# Mutating a minibinder against a DUF2334 protein

The target is a DUF2334 domain-containing protein from Verrucomicrobiota.

Target sequence: MKEKEKERPALIVSLHDVHPASLPLVARQREQLREWGVNEASLLVVPAYHYGSLFCEDAEFCRWIDLQRKEGDEAVLHGYFHARKEPAGGLRDWFWTEIYTCREAEFFDLSDDVAEERLRSARRLFAAQGWPAEGFVAPGWLMADRLPQLLAREGFRYTTRIDGILALRPVERWIAGRTYCWSSRAAWRRTTSLAWNRLLSHTTVDGVVRVSLHPSDFVYPRIRAQIERVVKQRLDRGSRPFTYLRYVSS

Starting minibinder: SDEEDEEDFEEIRQLLLEGFKAAFGISDDDEEVPELKRKVDLVVEAYKKHGSLQGVLAELDAADRAQ

Computed backbone of the complex, before any changes:
Amino acid sequence: MKEKEKERPALIVSLHDVHPASLPLVARQREQLREWGVNEASLLVVPAYHYGSLFCEDAEFCRWIDLQRKEGDEAVLHGYFHARKEPAGGLRDWFWTEIYTCREAEFFDLSDDVAEERLRSARRLFAAQGWPAEGFVAPGWLMADRLPQLLAREGFRYTTRIDGILALRPVERWIAGRTYCWSSRAAWRRTTSLAWNRLLSHTTVDGVVRVSLHPSDFVYPRIRAQIERVVKQRLDRGSRPFTYLRYVSS
Amino acid sequence: SDEEDEEDFEEIRQLLLEGFKAAFGISDDDEEVPELKRKVDLVVEAYKKHGSLQGVLAELDAADRAQ
Repeated sequence: MKEKEKERPALIVSLHDVHPASLPLVARQREQLREWGVNEASLLVVPAYHYGSLFCEDAEFCRWIDLQRKEGDEAVLHGYFHARKEPAGGLRDWFWTEIYTCREAEFFDLSDDVAEERLRSARRLFAAQGWPAEGFVAPGWLMADRLPQLLAREGFRYTTRIDGILALRPVERWIAGRTYCWSSRAAWRRTTSLAWNRLLSHTTVDGVVRVSLHPSDFVYPRIRAQIERVVKQRLDRGSRPFTYLRYVSS
Repeated sequence: SDEEDEEDFEEIRQLLLEGFKAAFGISDDDEEVPELKRKVDLVVEAYKKHGSLQGVLAELDAADRAQ
């Protein structure tokens, strides 16, 4: 059997939980990433983070997103509310919940009708700003099995899972990729995510490496240092930065 | 080297274990510590075996079915 075909080398940096209240932290992260050479990144915007105000009501936020888009960044839909969910009890759920998702899986349990309404509403909000809504990244990277088909019908070009990118249009295609992400909300989460990412670093990936940031990640020096190392090592190996959209479209 | 890798894996195990003990309020002499060590060992060994997140998840699914 032939080996699985390898993806083009790439570094995809995404900034998660982007909304008006996180802007000060996110903006500092984006500035630092540009200084490191990450000239394009995907900004994952939550329409009404934790049932708060809609992003479109904040003109400073919308202007900031517009500026980043002019510089090559992408605005991406990141759920609607980014609401929390309690975990089930198995080993897989324990690992997923405690290491990767922080118990946030808004689009995992929604009925098709509710999911469709939220997706359409969110796309209308992006359209009103002049932002193409080409991609969707589910909170926690957890979504119902049927959601990819719904996303394709609604016109999304791609979505992501924890271990890769699912291109949806014009033809469905799986793109495997390693994801580094950090959990900075509690001291134990910072410790475990740092340790887990050290474990990941014992193997190399020739194709796609994804670096997924949350607003508070740069506040913690050890996390910032690990992010810097992962990013700079990929750039030094000749990987180019991409947005999700540019990667799946090229 | 294999020796450096094994030393690093042991440090990783300890960091994960201490993080989860803190998360769940488990003291060092708690009777739950052996089970937590087992979970951490399972995850690290699965990664050593498979080299991928998908492989780890498959191993955990298999362990869940075996119970």

Every structure and binding outcome here is a computer prediction, and none has been measured in an assay.

## The third helix

Round 1 tries A58M on the binder's third helix, where alanine has no lasting contact with the target. Given this mutation, the variant is expected to bind about as well as the parent sequence, meaning the best design so far.

Methionine finds no partner either, which probably explains the tie, although a hydrogen bond from binder D5 to target H202 drops out elsewhere. Only improvements are carried forward, so A58 stays.

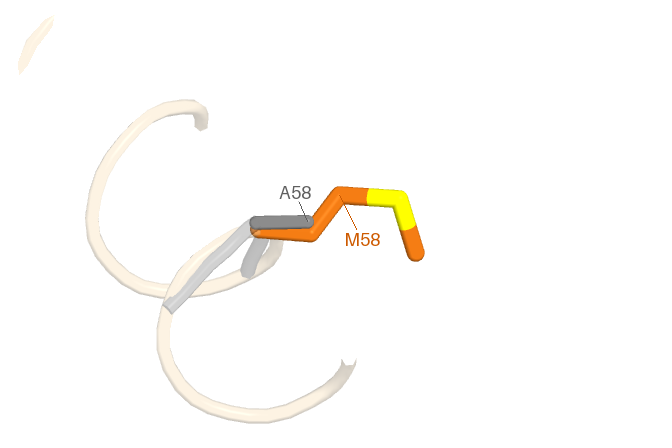
Close-up of A58M, with the old side chain gray and the new one orange; target residues, blue in these views, are too distant to appear here. Each close-up shows one of several predicted models, with close polar atoms joined by dashes; the text counts only contacts that most of the models share.

Round 2, D61Y, replaces an aspartate that forms a salt bridge with target R92. As a result of the swap, predicted affinity roughly holds. Tyrosine lies against the arginine without the charge pairing, so either the bridge adds little or the ring makes up for it.

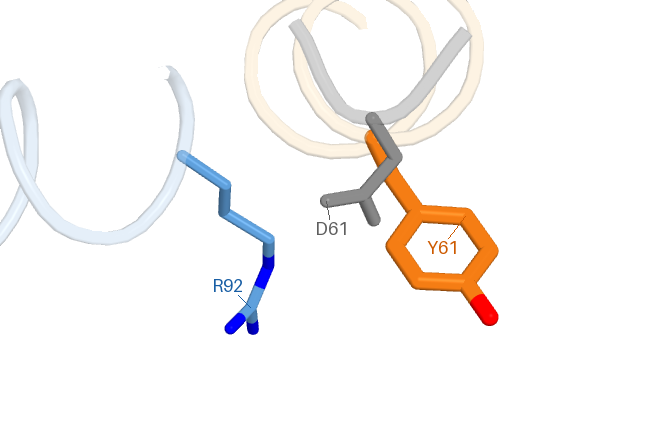
Binder mutation D61Y beside target R92.

## The middle of the first helix

Round 3 makes L16I, at a leucine resting on target T192 and A195. This variant's modelled binding is weaker than that of the parent sequence. No reliable bound arrangement emerges, so contacts cannot tell us why. One possibility is that isoleucine, which branches next to the backbone, fits this helical site less well.

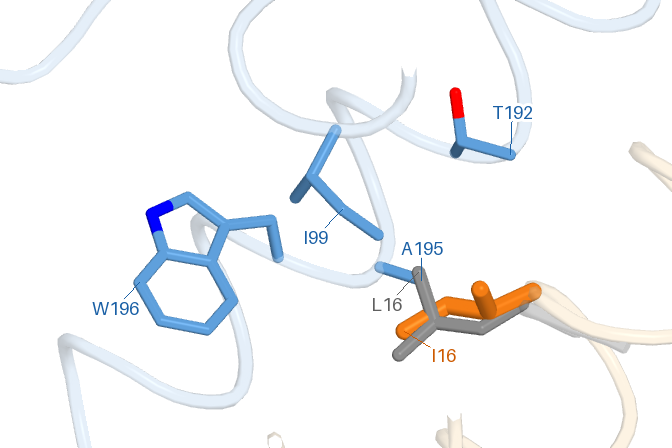
L16I with target I99, T192, A195 and W196.

In round 4, E11D shortens a glutamate that pairs with target R198. Our model estimates that binding is essentially unchanged. Aspartate still makes the salt bridge, perhaps because the flexible arginine can adjust to a shorter partner.

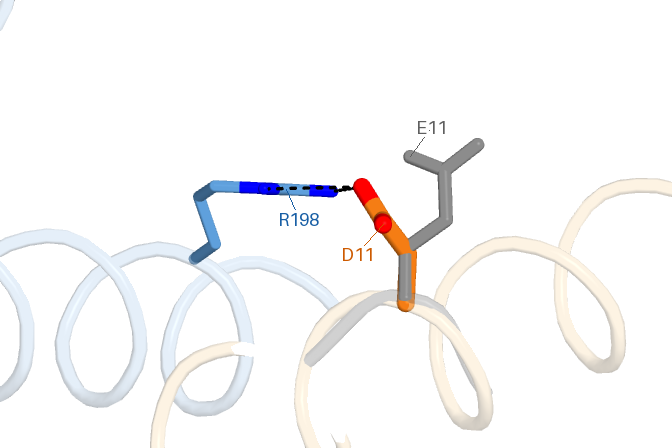
E11D next to target R198.

Round 5, E11Q, takes the charge off the same partner of target R198. Our calculations indicate that this is about neutral for complex formation. Glutamine hydrogen-bonds to the arginine, suggesting that a polar contact serves as well as a charged one here.

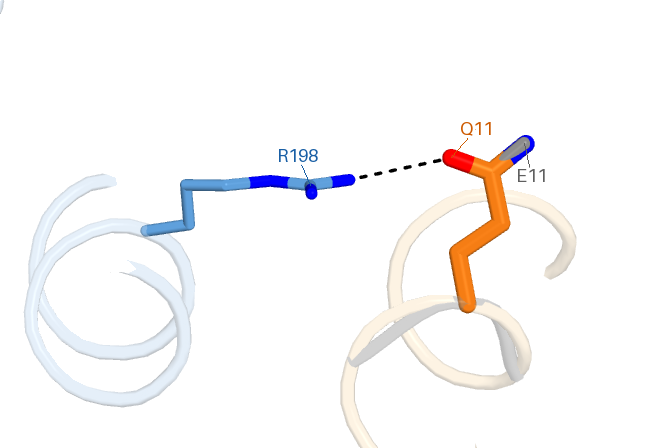
E11Q next to target R198.

Round 6 brings G19A, at a glycine that only grazes target W188 and T192. With this mutation, the variant is expected to surpass the parent sequence in binding. The added methyl group settles against target W188 and T191. It probably fills a small gap, and alanine also favors a helix more than glycine does. G19A is carried forward.

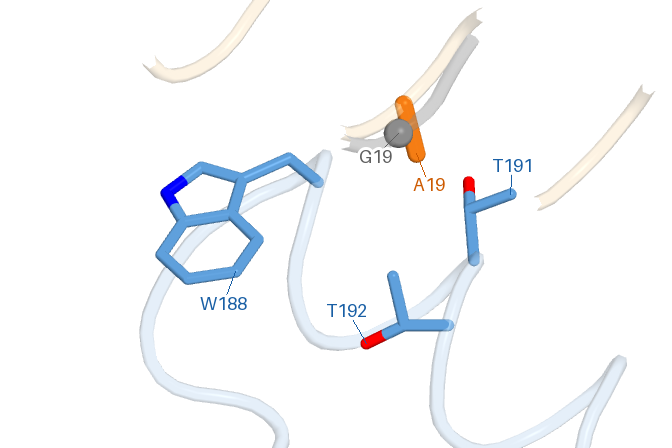
G19A among target W188, T191 and T192.

## Around target W196

Round 7 tests Y47W on the binder's second helix. The tyrosine lies against target L199, L200 and T203, and hydrogen-bonds to target R178, T203 and the backbone of L200. Predicted affinity decreases as a result. The model cannot place this variant with confidence, but a plausible cause is that tryptophan is bulkier and lacks the hydroxyl suited to those hydrogen bonds.

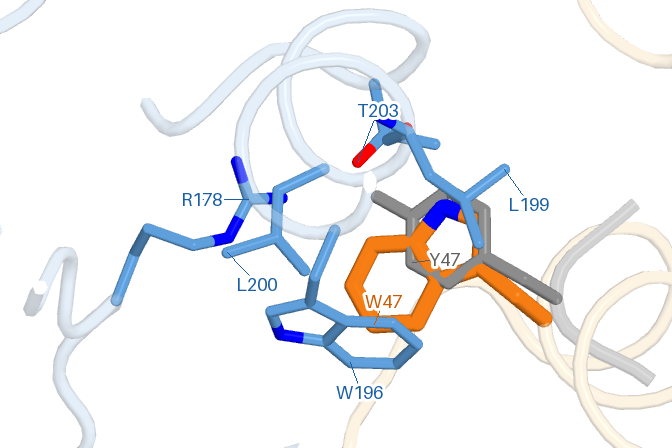
Y47W with target R178, W196, L199, L200 and T203.

Round 8, L16F, puts an aromatic ring in place of the leucine on target T192 and A195. Here the computed binding is stronger than that of the parent sequence.

Phenylalanine keeps those contacts and also reaches target I99 and W196, while binder V43 now meets I99 too. The larger, flat side chain seems to fill this hydrophobic hollow more completely. L16F joins the parent sequence.

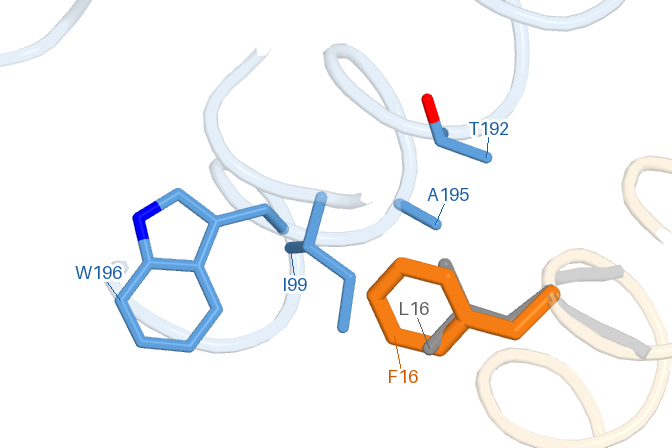
L16F with target I99, T192, A195 and W196.

## The edges of the interface

Round 9 combines D8N and A23L. Binder D8 forms a salt bridge with target R198 and a hydrogen bond with target H202, while binder A23 sits on target W188. Our model estimates that the pair sharply diminishes binding. There is no trustworthy complex to inspect, and the cause could be the lost charge, the added bulk or both.

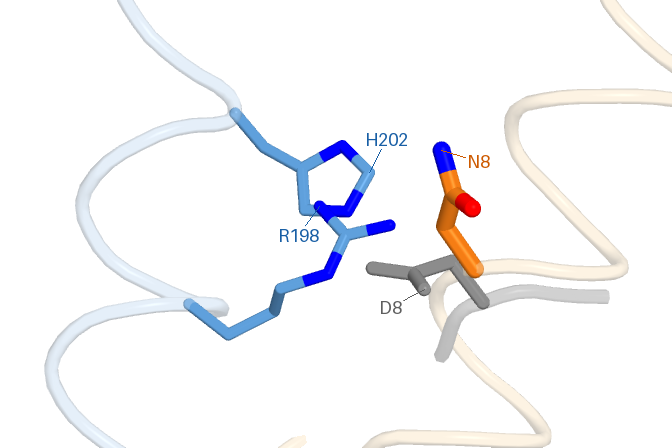
D8N near target R198 and H202.

Round 10 pairs A23K with D64E. The alanine touches target W188, and the aspartate, on the third helix, rests on target G90 and L91 and hydrogen-bonds to the backbone of L91 and R92. Our calculations indicate that together these mutations favor complex formation.

The lysine stays on W188 and adds a salt bridge to target E98, while the glutamate retains only the backbone bond to L91. Binder V43 and D61 lose their packing against target I99 and R92, respectively. The new charge pair is a tempting explanation, but this round cannot separate the mutations. Both are kept.

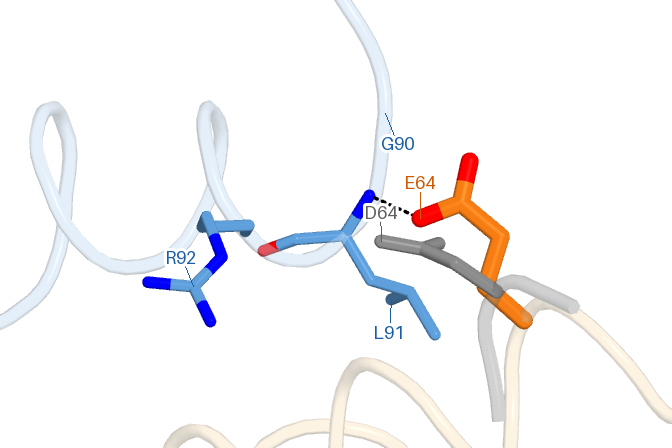
D64E beside target G90, L91 and R92.

Round 11 repeats E11D in the updated parent sequence, where the glutamate still pairs with target R198. Given the shorter side chain, binding is expected to be about equal. The salt bridge again survives, so length seems to matter little here, and E11 stays.

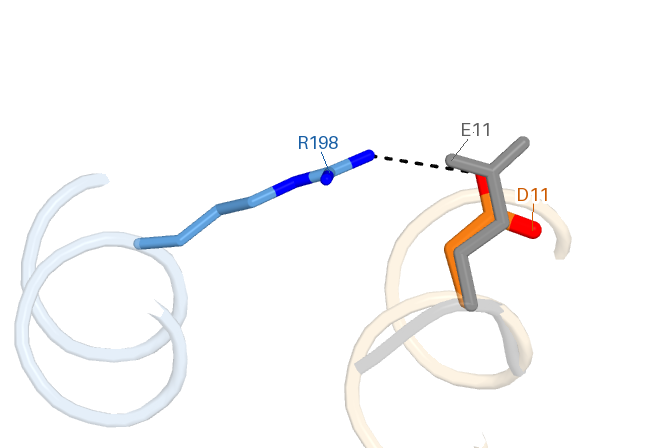
E11D and target R198.

Round 12 makes K23E and V43Y. The lysine pairs with target E98 and leans on W188, and the valine, on the second helix, touches target W94, F95 and W196. As a result of these mutations, predicted affinity falls steeply.

Binder E23 hydrogen-bonds to W188 but brings a negative charge close to E98. Binder Y43 trades W196 for target I99, and nearby packing shifts. Charge repulsion and crowding by the tyrosine could each contribute.

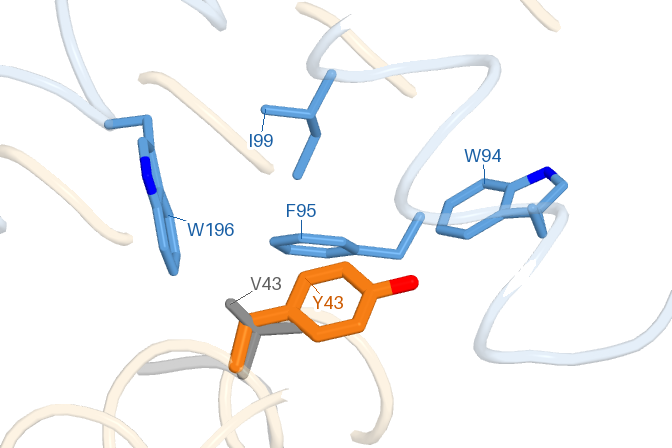
V43Y among target W94, F95, I99 and W196.

## The hydrophobic faces of the helices

Round 13 introduces F9D and L15T on the first helix. The phenylalanine covers target L199 and H202, and the leucine meets target T191 and A195. This variant's modelled binding is far weaker than that of the parent sequence. Its position on the target is uncertain. Small polar side chains would probably cover this surface poorly, though neither mutation can be singled out.

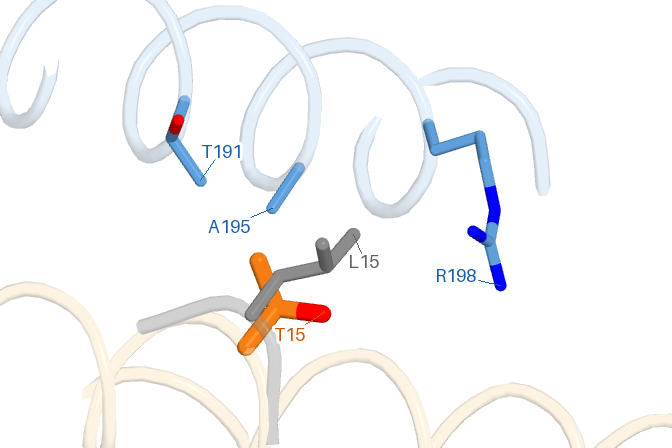
L15T with target T191, A195 and R198.

Round 14, L60P, changes a third-helix leucine that lies against target F95. Our model estimates that this greatly diminishes binding. Proline makes no steady contact, and binder K39, V44 and L57 come away from target L91, L199 and R92, respectively. Since proline cannot donate a backbone hydrogen bond, it likely distorts the helix as well as removing a hydrophobic contact.

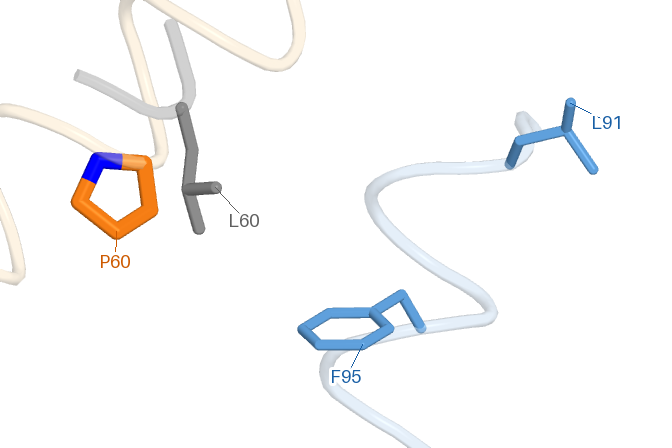
L60P near target L91 and F95.

Round 15 tries F9L with F16L. Binder F9 touches target L199 and H202, and binder F16 sits among target I99, T192, A195 and W196. Our calculations indicate that the pair strongly disfavors complex formation.

The leucine at position 9 misses L199, the one at 16 misses I99 and W196, and binder L53 also loses W196. Undoing round 8 probably accounts for some of the drop, but the share due to F9L is unknown.

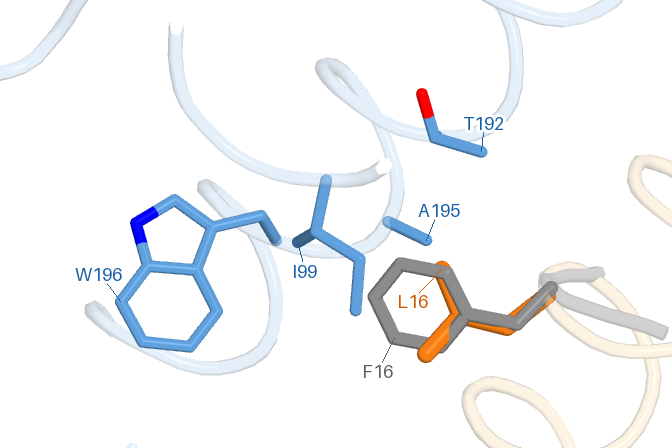
F16L with target I99, T192, A195 and W196.

## Around target E98 and W188

Round 16 makes F20L, at a ring touching target W94, E98, I99 and T192. Given this mutation, the variant is expected to bind better than the parent sequence.

Leucine keeps W94 and E98, gives up I99 and T192, and picks up target W188. Binder K23 and F24 now nestle against E98, so the smaller side chain may let this end of the helix sit more snugly. F20L is carried forward.

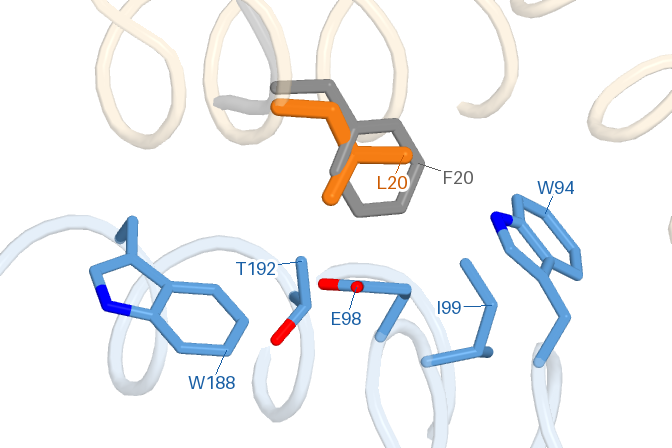
F20L among target W94, E98, I99, W188 and T192.

Round 17, L20E, replaces that leucine between target W94, E98 and W188. As a result, computed affinity decreases. Glutamate loses the tryptophans and sits close to the similarly charged E98, while binder L60 slips off target L91. Repulsion and lost hydrophobic contact are the likely costs.

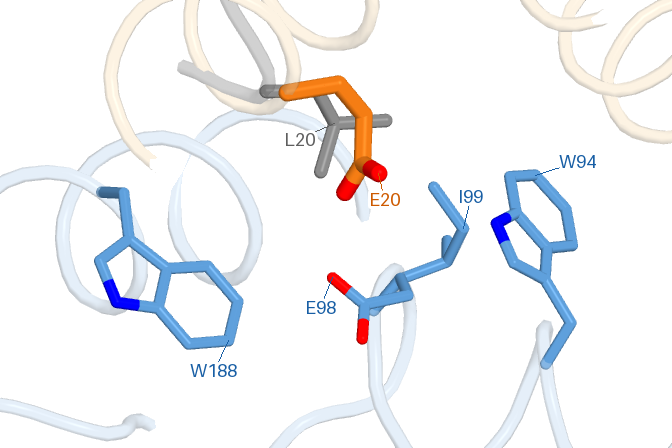
L20E with target W94, E98, I99 and W188.

Round 18 tests K23S, at the lysine that lies along target W188 and forms a salt bridge with target E98. This variant's predicted binding is far weaker than that of the parent sequence. Serine still touches W188 but no longer engages E98, and binder L53 loses target W96. With no other mutation involved, this suggests that the lysine's charge and reach matter a good deal.

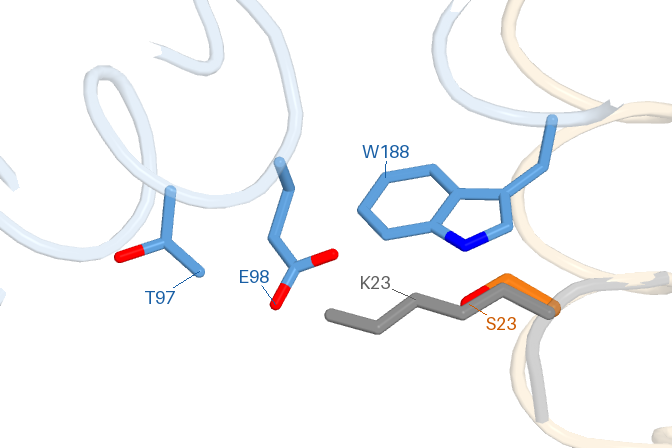
K23S near target T97, E98 and W188.

## The whole interface

The best design carries L16F, G19A, F20L, A23K and D64E. It is predicted to bind far better than the starting minibinder, and its interface is modelled with confidence.

Final sequence: SDEEDEEDFEEIRQLFLEALKAKFGISDDDEEVPELKRKVDLVVEAYKKHGSLQGVLAELDAAERAQ

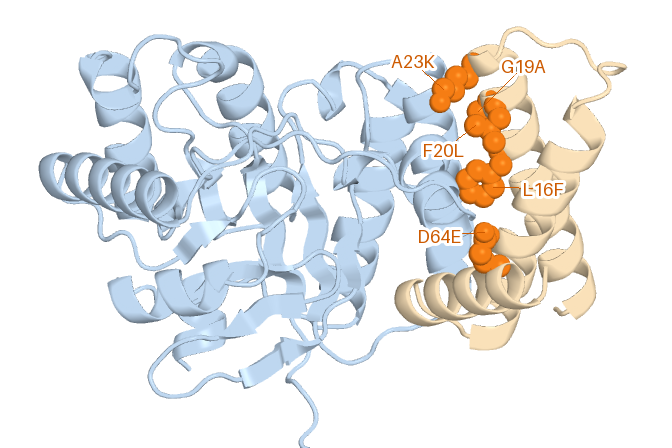
The final complex, with the target pale blue, the binder pale orange and side chains that differ from the start as orange spheres.

The predictions favor a binder whose first helix lays well-fitted hydrophobic side chains along the target's surface from W188 to L199. That means phenylalanine at binder position 16, alanine at 19 and leucine at 20. Size has to suit the site, since phenylalanine does better than leucine at 16 and worse at 20. Beside them, lysine is favored at 23, within reach of target E98.

On the other helices, the predictions support keeping binder Y47, with its hydrogen bonds, and the hydrophobic L60. Binder D8, F9, L15 and V43 also look worth preserving, although they were changed only in paired mutations, and the separate effect of D64E is likewise unknown. Binder positions 11, 58 and 61 tolerate the substitutions tried.

The computed results argue against negative charge near target E98, a short serine at binder position 23, isoleucine at 16, tryptophan at 47 and a helix-breaking proline at 60.